The surface that this nanobody covered was built from two helices, a neighboring strand and the loops around them, and it mixed hydrophobic side chains with charged ones. It belonged to a phage-related protein from Candidatus Collierbacteria, possibly to just one domain of it. Every structure and outcome here was predicted by computer, and none was measured.

The target sequence was: MGKYKVWLYRDRNGDSPVEDVIKKLNKVQGSKVSRQILHLSEFGISIHNKSLRKLTKTSLWELRILGRDNIRLFCTETKYGICIIHVFVKKSQKTRISEILISLSRLKTIS

The starting nanobody was: QVQLVESGGGLVQPGGSLRLSCAASRSISGLFAVGWYRQAPGKERESVASHYLGGLIIYADSVKGRFTISRDNAKNTVYLQMNSLKPEDTAVYYCTTLSFFSPGPSWGQGTQVTVSS

Numbering ran sequentially along each chain, with no antibody scheme. Every replacement was made in the binder, and each step was compared with the incumbent, the best design up to that point.

## Step 1: positions 52, 56 and 100

We began with Y52->S/L56->E/F100->L. In CDR2, Y52 had rested on target L38, and L56 on target S31, S34 and R35. In CDR3, F100 had lain against the target strand at W7 and L8.

Predicted binding was weaker, so the starting design stayed. The variant had no reliable pose. Shrinking two aromatics and charging a leucine probably cost hydrophobic contact, though no single replacement could be blamed.

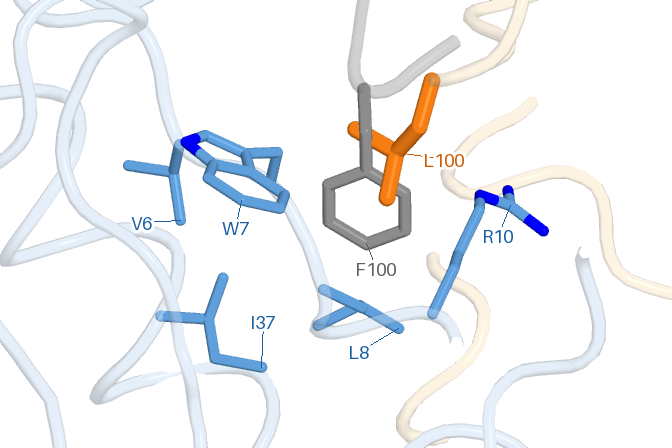
F100->L, laid onto the earlier pose near target W7 and L8, with the old side chain gray, the new one orange and the target's residues blue. Throughout, dashed lines are the polar contacts of just the one model drawn; the text counts only contacts that most of the models share.

## Step 2: position 98

L98->D replaced a CDR3 leucine that had no consistent contact with the target.

Predicted binding was improved, and this became the incumbent. D98 settled against target M1. An acid may have suited the target's lysine-rich N-terminal stretch better than an unused hydrophobic group did.

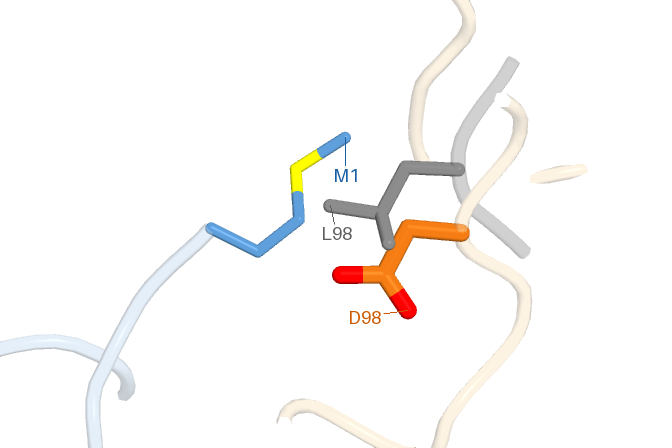
L98->D beside target M1.

## Step 3: position 30

G30->Y put a large ring in CDR1, where the glycine had only grazed target R10, E19 and K23.

The variant ranked lower and was set aside. It could not be placed with confidence, perhaps because tyrosine was too bulky for this charged edge.

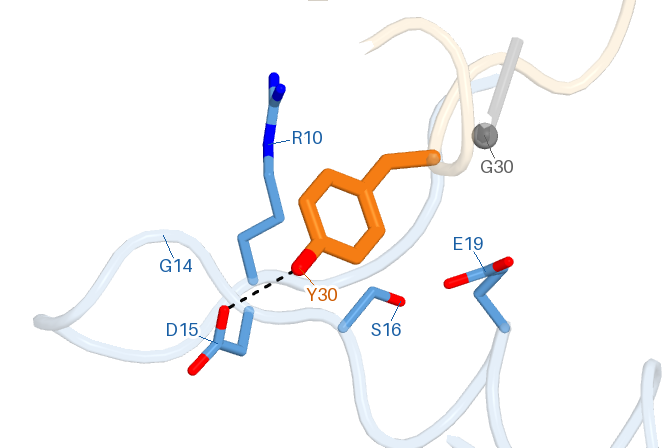
G30->Y with target R10, S16 and E19.

## Step 4: position 32

F32->M changed the CDR1 phenylalanine that leaned on target I37.

Predicted binding was sharply reduced, and F32 stayed. No dependable pose emerged. Methionine kept the hydrophobic character, so the missing property was probably the flat, rigid shape of the ring.

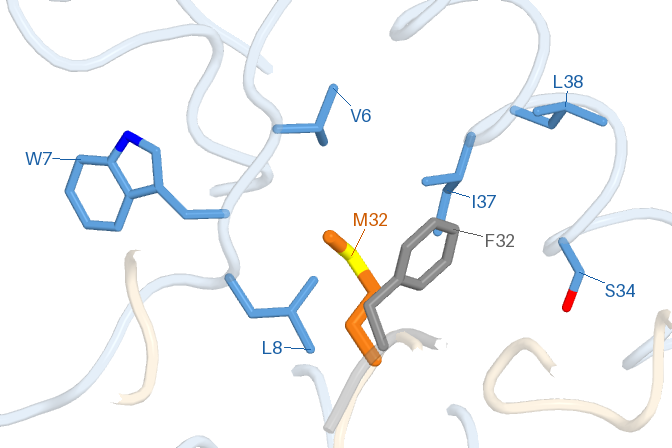
F32->M with target L8, I37 and L38.

## Step 5: positions 56, 98 and 102

Next came L56->Q/D98->W/S102->L. L56 had sat against target S34 and R35, D98 against target M1, and S102 had brushed target K5.

This combination ranked far lower and was dropped, its pose uncertain. Giving up the favored aspartate may have hurt, as may making position 56 polar, but the effects could not be separated.

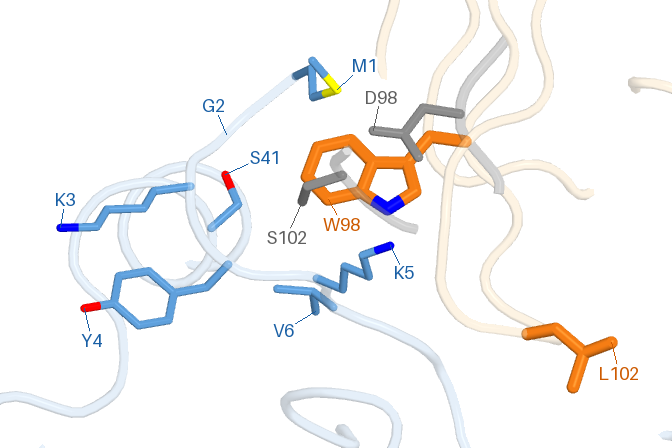
D98->W and S102->L near target M1 and K5.

## Step 6: positions 53, 100 and 102

In L53->W/F100->V/S102->Y, the old L53 had touched target E19, I22 and K23, with a backbone hydrogen bond to target S34. F100 had covered target W7 and L8, and S102 had only skimmed target K5.

Predicted binding was much weaker, and the incumbent held. With no trustworthy pose, we could only suspect that tryptophan crowded the helices or that valine left the strand poorly covered.

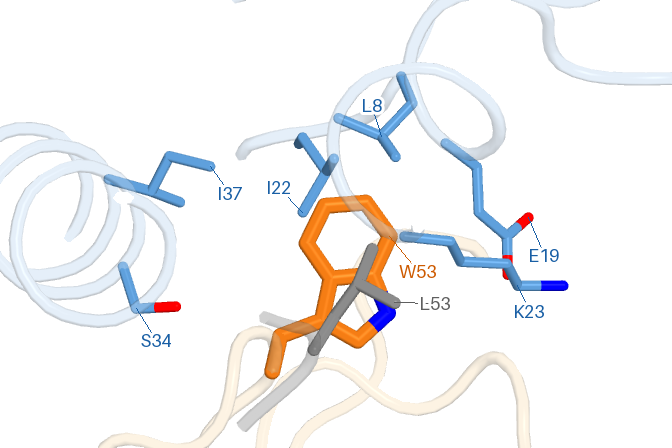
L53->W among target E19, I22, K23 and S34.

## Step 7: position 55

G55->N gave a side chain to a CDR2 glycine that made glancing contact with target S31.

Predicted binding was essentially unchanged, and the glycine was kept. N55 merely grazed target K27, while binder F32 picked up target S34. The position seemed to lie at the rim, where asparagine neither helped nor interfered.

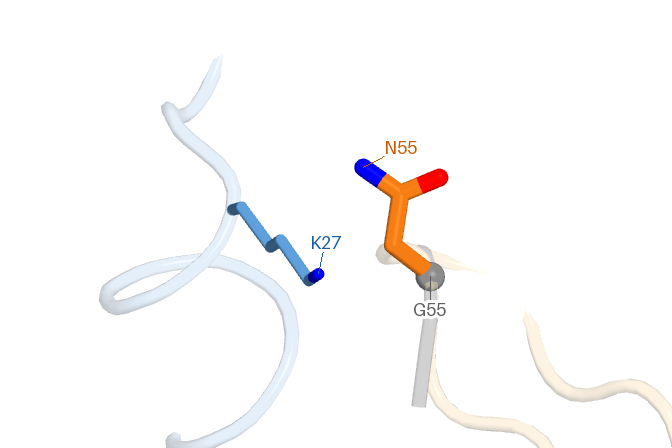
G55->N beside target K27.

## Step 8: position 56

L56->G removed the side chain that lay across target S34 and R35.

That was predicted to diminish binding greatly, so leucine remained. The variant lacked a convincing pose. Leucine's cover of the helix, including the hydrocarbon stem of the arginine, probably mattered, and glycine may also have loosened the loop.

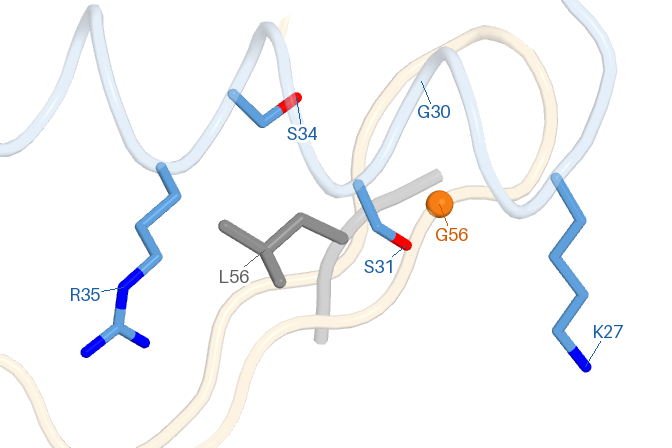
L56->G with target S31, S34 and R35.

## Step 9: positions 52, 98 and 99

Y52->W/D98->M/S99->Y altered the tyrosine on target L38, the aspartate on target M1, and a serine with no lasting target contact.

The design ranked far below the incumbent and was discarded. No pose was well supported. All three side chains had grown and the acid was gone, so either crowding or lost charge could have contributed.

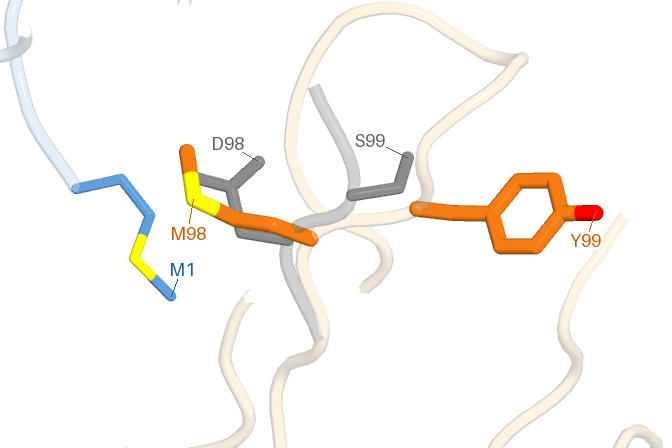
D98->M and S99->Y, laid onto the earlier pose near target M1.

## Step 10: positions 53, 100 and 104

We then came to L53->F/F100->W/G104->R. L53 had lain on target E19, I22 and K23, and F100 on target W7 and L8. G104 had made no regular contact.

Predicted binding was much stronger, and all three replacements went forward. F53 kept the backbone hydrogen bond to target S34 and nestled against target I22, V33, S34 and I37. W100 reached target V6, L8, I22 and I37, and binder F101 gained target L8. R104 found no stable partner. The larger rings probably filled the hydrophobic patch between strand and helices more completely, although this step could not divide the credit.

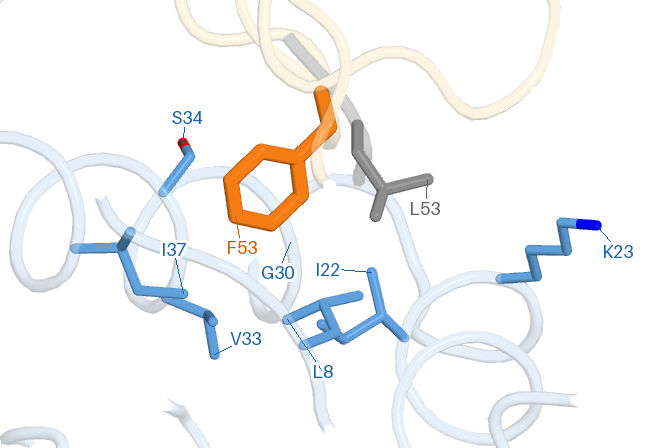
L53->F among target I22, V33, S34 and I37.

## Step 11: position 56

L56->F put a ring in place of the leucine on target S34 and R35.

Predicted binding fell steeply, and the incumbent stood. F56 contacted target S31, R35 and L38, and binder F32 gained target S34, but binder F53 lost its packing against target V33, S34 and I37. The extra bulk apparently unseated a more valuable neighbor.

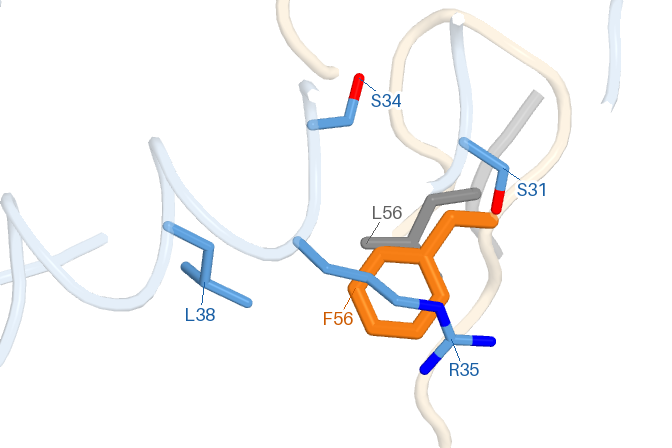
L56->F with target S31, S34, R35 and L38.

## Step 12: positions 52, 54 and 102

Y52->F/G54->A/S102->I changed the tyrosine on target L38, a glycine whose backbone was hydrogen-bonded to that of target S31, and a serine with a backbone hydrogen bond to target K5.

The variant ranked much lower and was not kept. Its placement was unreliable, leaving the cause open. Even a methyl group might have disturbed the close backbone approach at position 54.

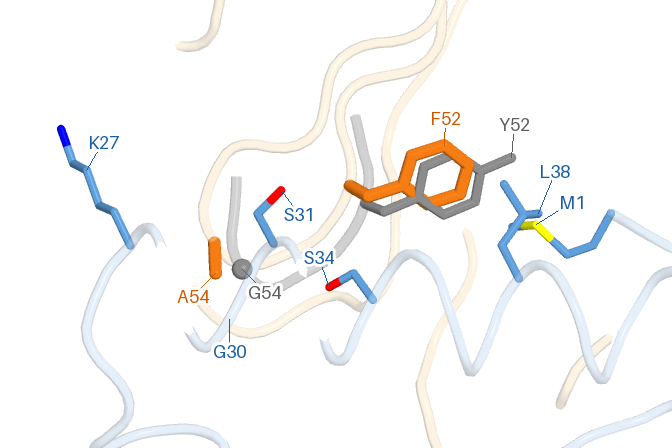
G54->A and Y52->F near target S31, S34 and L38.

## Step 13: positions 30, 97 and 102

In G30->K/T97->M/S102->K, the glycine had been in slight contact with target E19, and the threonine with target M1. S102 had made its backbone hydrogen bond to target K5.

Predicted binding was greatly reduced, and none of these was retained. K30 formed a salt bridge with target E19 but also came close to target K23. M97 made no consistent contact, while K102 preserved the backbone bond. Repulsion from nearby target lysines may have outweighed the new salt bridge.

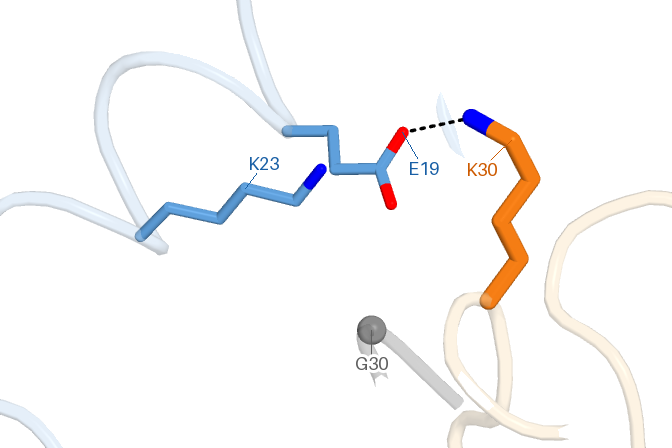
G30->K with target E19 and K23.

## Step 14: position 53

F53->L restored the original leucine in place of the ring that met target I22, V33, S34 and I37.

The reversal ranked far lower, so F53 stayed. L53 kept the backbone bond but packed only against target E19 and I22. Binder W100 traded target I37 for W7, and binder F101 lost target L8 and R10, although binder L56 gained target S31. This isolated the value of phenylalanine in this design, where it seemed both to fill the patch and to help seat CDR3.

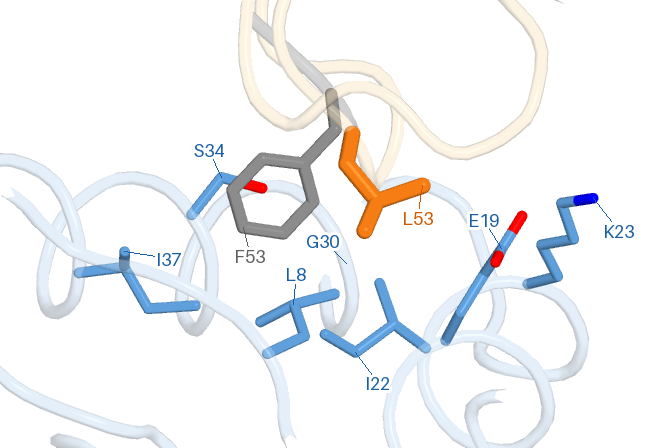
F53->L with target E19, I22, S34 and I37.

## Step 15: positions 52, 56 and 105

Y52->W/L56->V/P105->L replaced the residues resting, respectively, on target L38, on target S34 and R35, and on target M1.

Predicted binding was far weaker, and the incumbent survived. The pose shifted. W52 spread over target S34, I37 and L38, V56 added target S31 and L38, and binder F32 reached target L8 and E19. However, L105 left target M1, binder Y37 lost its hydrogen bond to that residue's backbone, and binder F53 lost packing on target V33 and S34. The new contacts seemed poor compensation.

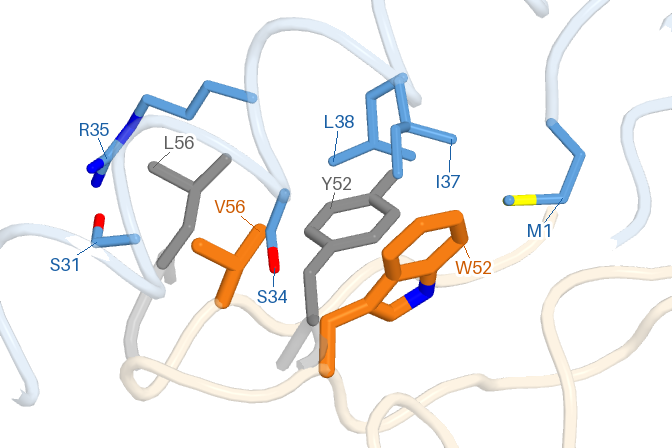
L56->V and Y52->W along target S31, S34, R35 and L38.

## Step 16: positions 30, 52 and 53

With G30->N/Y52->R/F53->I, we changed the glycine grazing target E19, the tyrosine on target L38, and the ring against target I22, V33, S34 and I37.

The set was predicted to diminish binding severely and was abandoned. No credible pose was found. Given step 14, losing F53 was a likely contributor.

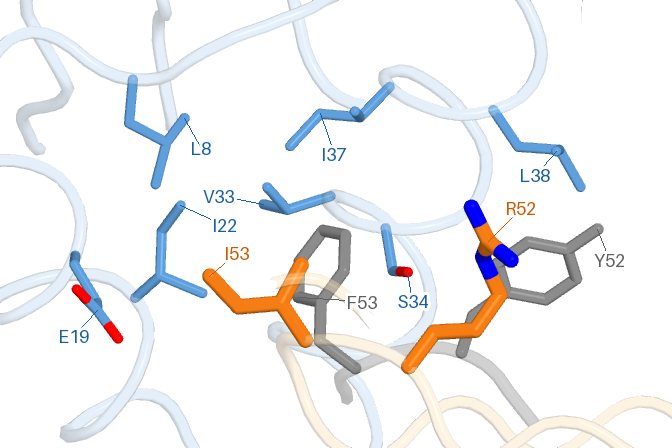
F53->I and Y52->R near target I22, V33, I37 and L38.

## Step 17: positions 30, 31 and 101

In G30->S/L31->V/F101->Y, G30 had only just reached target E19, L31 had had no persistent contact, and F101 had lain on target L8 and R10.

Predicted binding was stronger, making this the new incumbent. S30 and Y101 both hydrogen-bonded to target E19, and Y101 kept the old ring's packing. V31 still made no steady contact, while binder F32 gained target L38 and S41. The hydroxyls plausibly satisfied the glutamate without much bulk or any charge, though neither was tested alone.

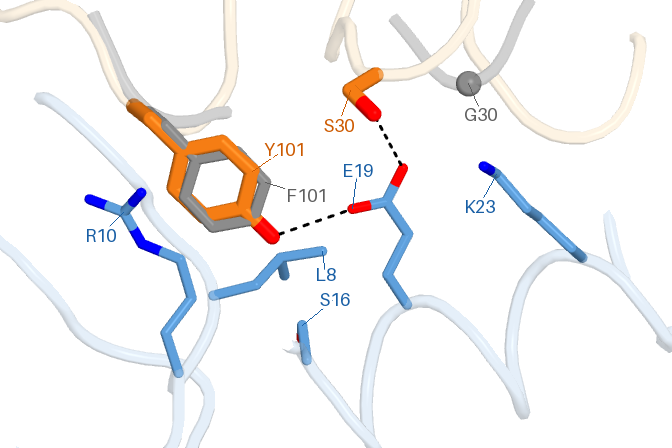
F101->Y and G30->S with target L8, R10 and E19.

## Step 18: position 32

F32->I exchanged the ring lying on target I37, L38 and S41 for a branched side chain.

Predicted binding was reduced, and phenylalanine was retained. I32 only skimmed target K5 and V6, and binder Y37 and P105 both lost their hold on target M1. As with methionine, hydrophobicity without the ring's shape appeared insufficient.

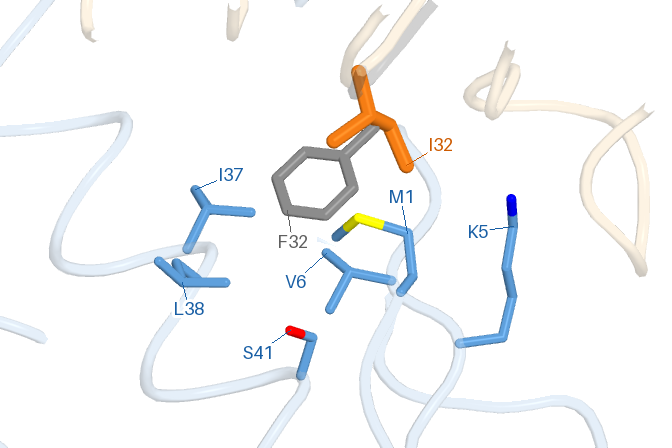
F32->I with target K5, V6, I37 and L38.

## Step 19: positions 52, 54 and 101

Y52->R/G54->Y/Y101->F changed the tyrosine on target L38, the glycine bonded to the backbone of target S31, and the tyrosine that covered target L8 and R10 and hydrogen-bonded to target E19.

The variant ranked lower and was not adopted. R52 still touched target L38, and Y54 made extensive new contacts, including hydrogen bonds to the target backbone at I22, K23 and L25. F101 packed more widely, but the hydrogen bonds from positions 30 and 101 to target E19 vanished, and binder F32 left target I37 and L38. Those losses probably outweighed the gains.

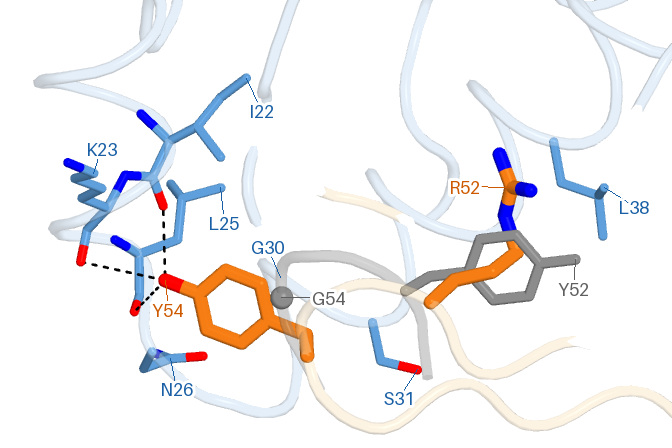
G54->Y and Y52->R near target I22, K23, L25 and L38.

## What the predictions favored

The best design came from step 17. It carried G30->S/L31->V/L53->F/L98->D/F100->W/F101->Y/G104->R and ranked far higher than the start, with a confidently modelled interface.

Its sequence was: QVQLVESGGGLVQPGGSLRLSCAASRSISSVFAVGWYRQAPGKERESVASHYFGGLIIYADSVKGRFTISRDNAKNTVYLQMNSLKPEDTAVYYCTTDSWYSPRPSWGQGTQVTVSS

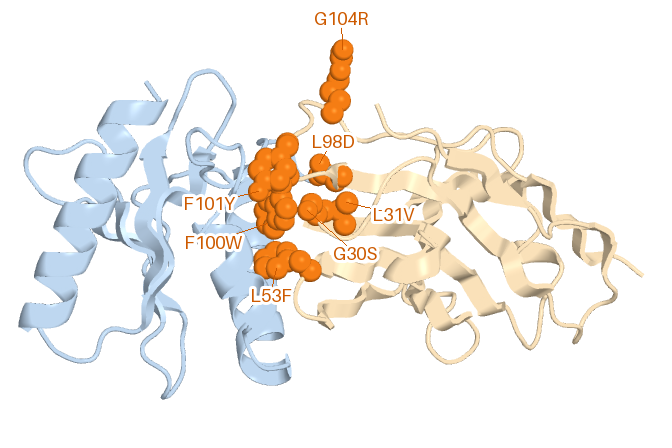
The whole final complex, with the target pale blue, the binder pale orange and the side chains that differ from the start as orange spheres.

The predictions favored aromatic rings on the hydrophobic patch formed by target V6, L8, I22, V33, I37 and L38. Single replacements supported phenylalanine at binder positions 32 and 53, while W100 arrived in company. Along the helix, they favored a medium-sized leucine at 56, since both glycine and phenylalanine did much worse. Binder Y52 and G54 also stayed, though neither was changed alone.

At the edges, the preferred design offered target E19 neutral hydroxyls from binder S30 and Y101. Binder D98 formed a salt bridge with target K5, binder S99 and S102 made backbone hydrogen bonds to that lysine, and binder Y37 and P105 helped hold target M1.

The changes to avoid, by these predictions, were removing the rings at 32 or 53, resizing position 56, and putting bulk or, less certainly, positive charge at 30. New contacts did not pay when they came at the cost of seating F32 and F53 on the hydrophobic patch.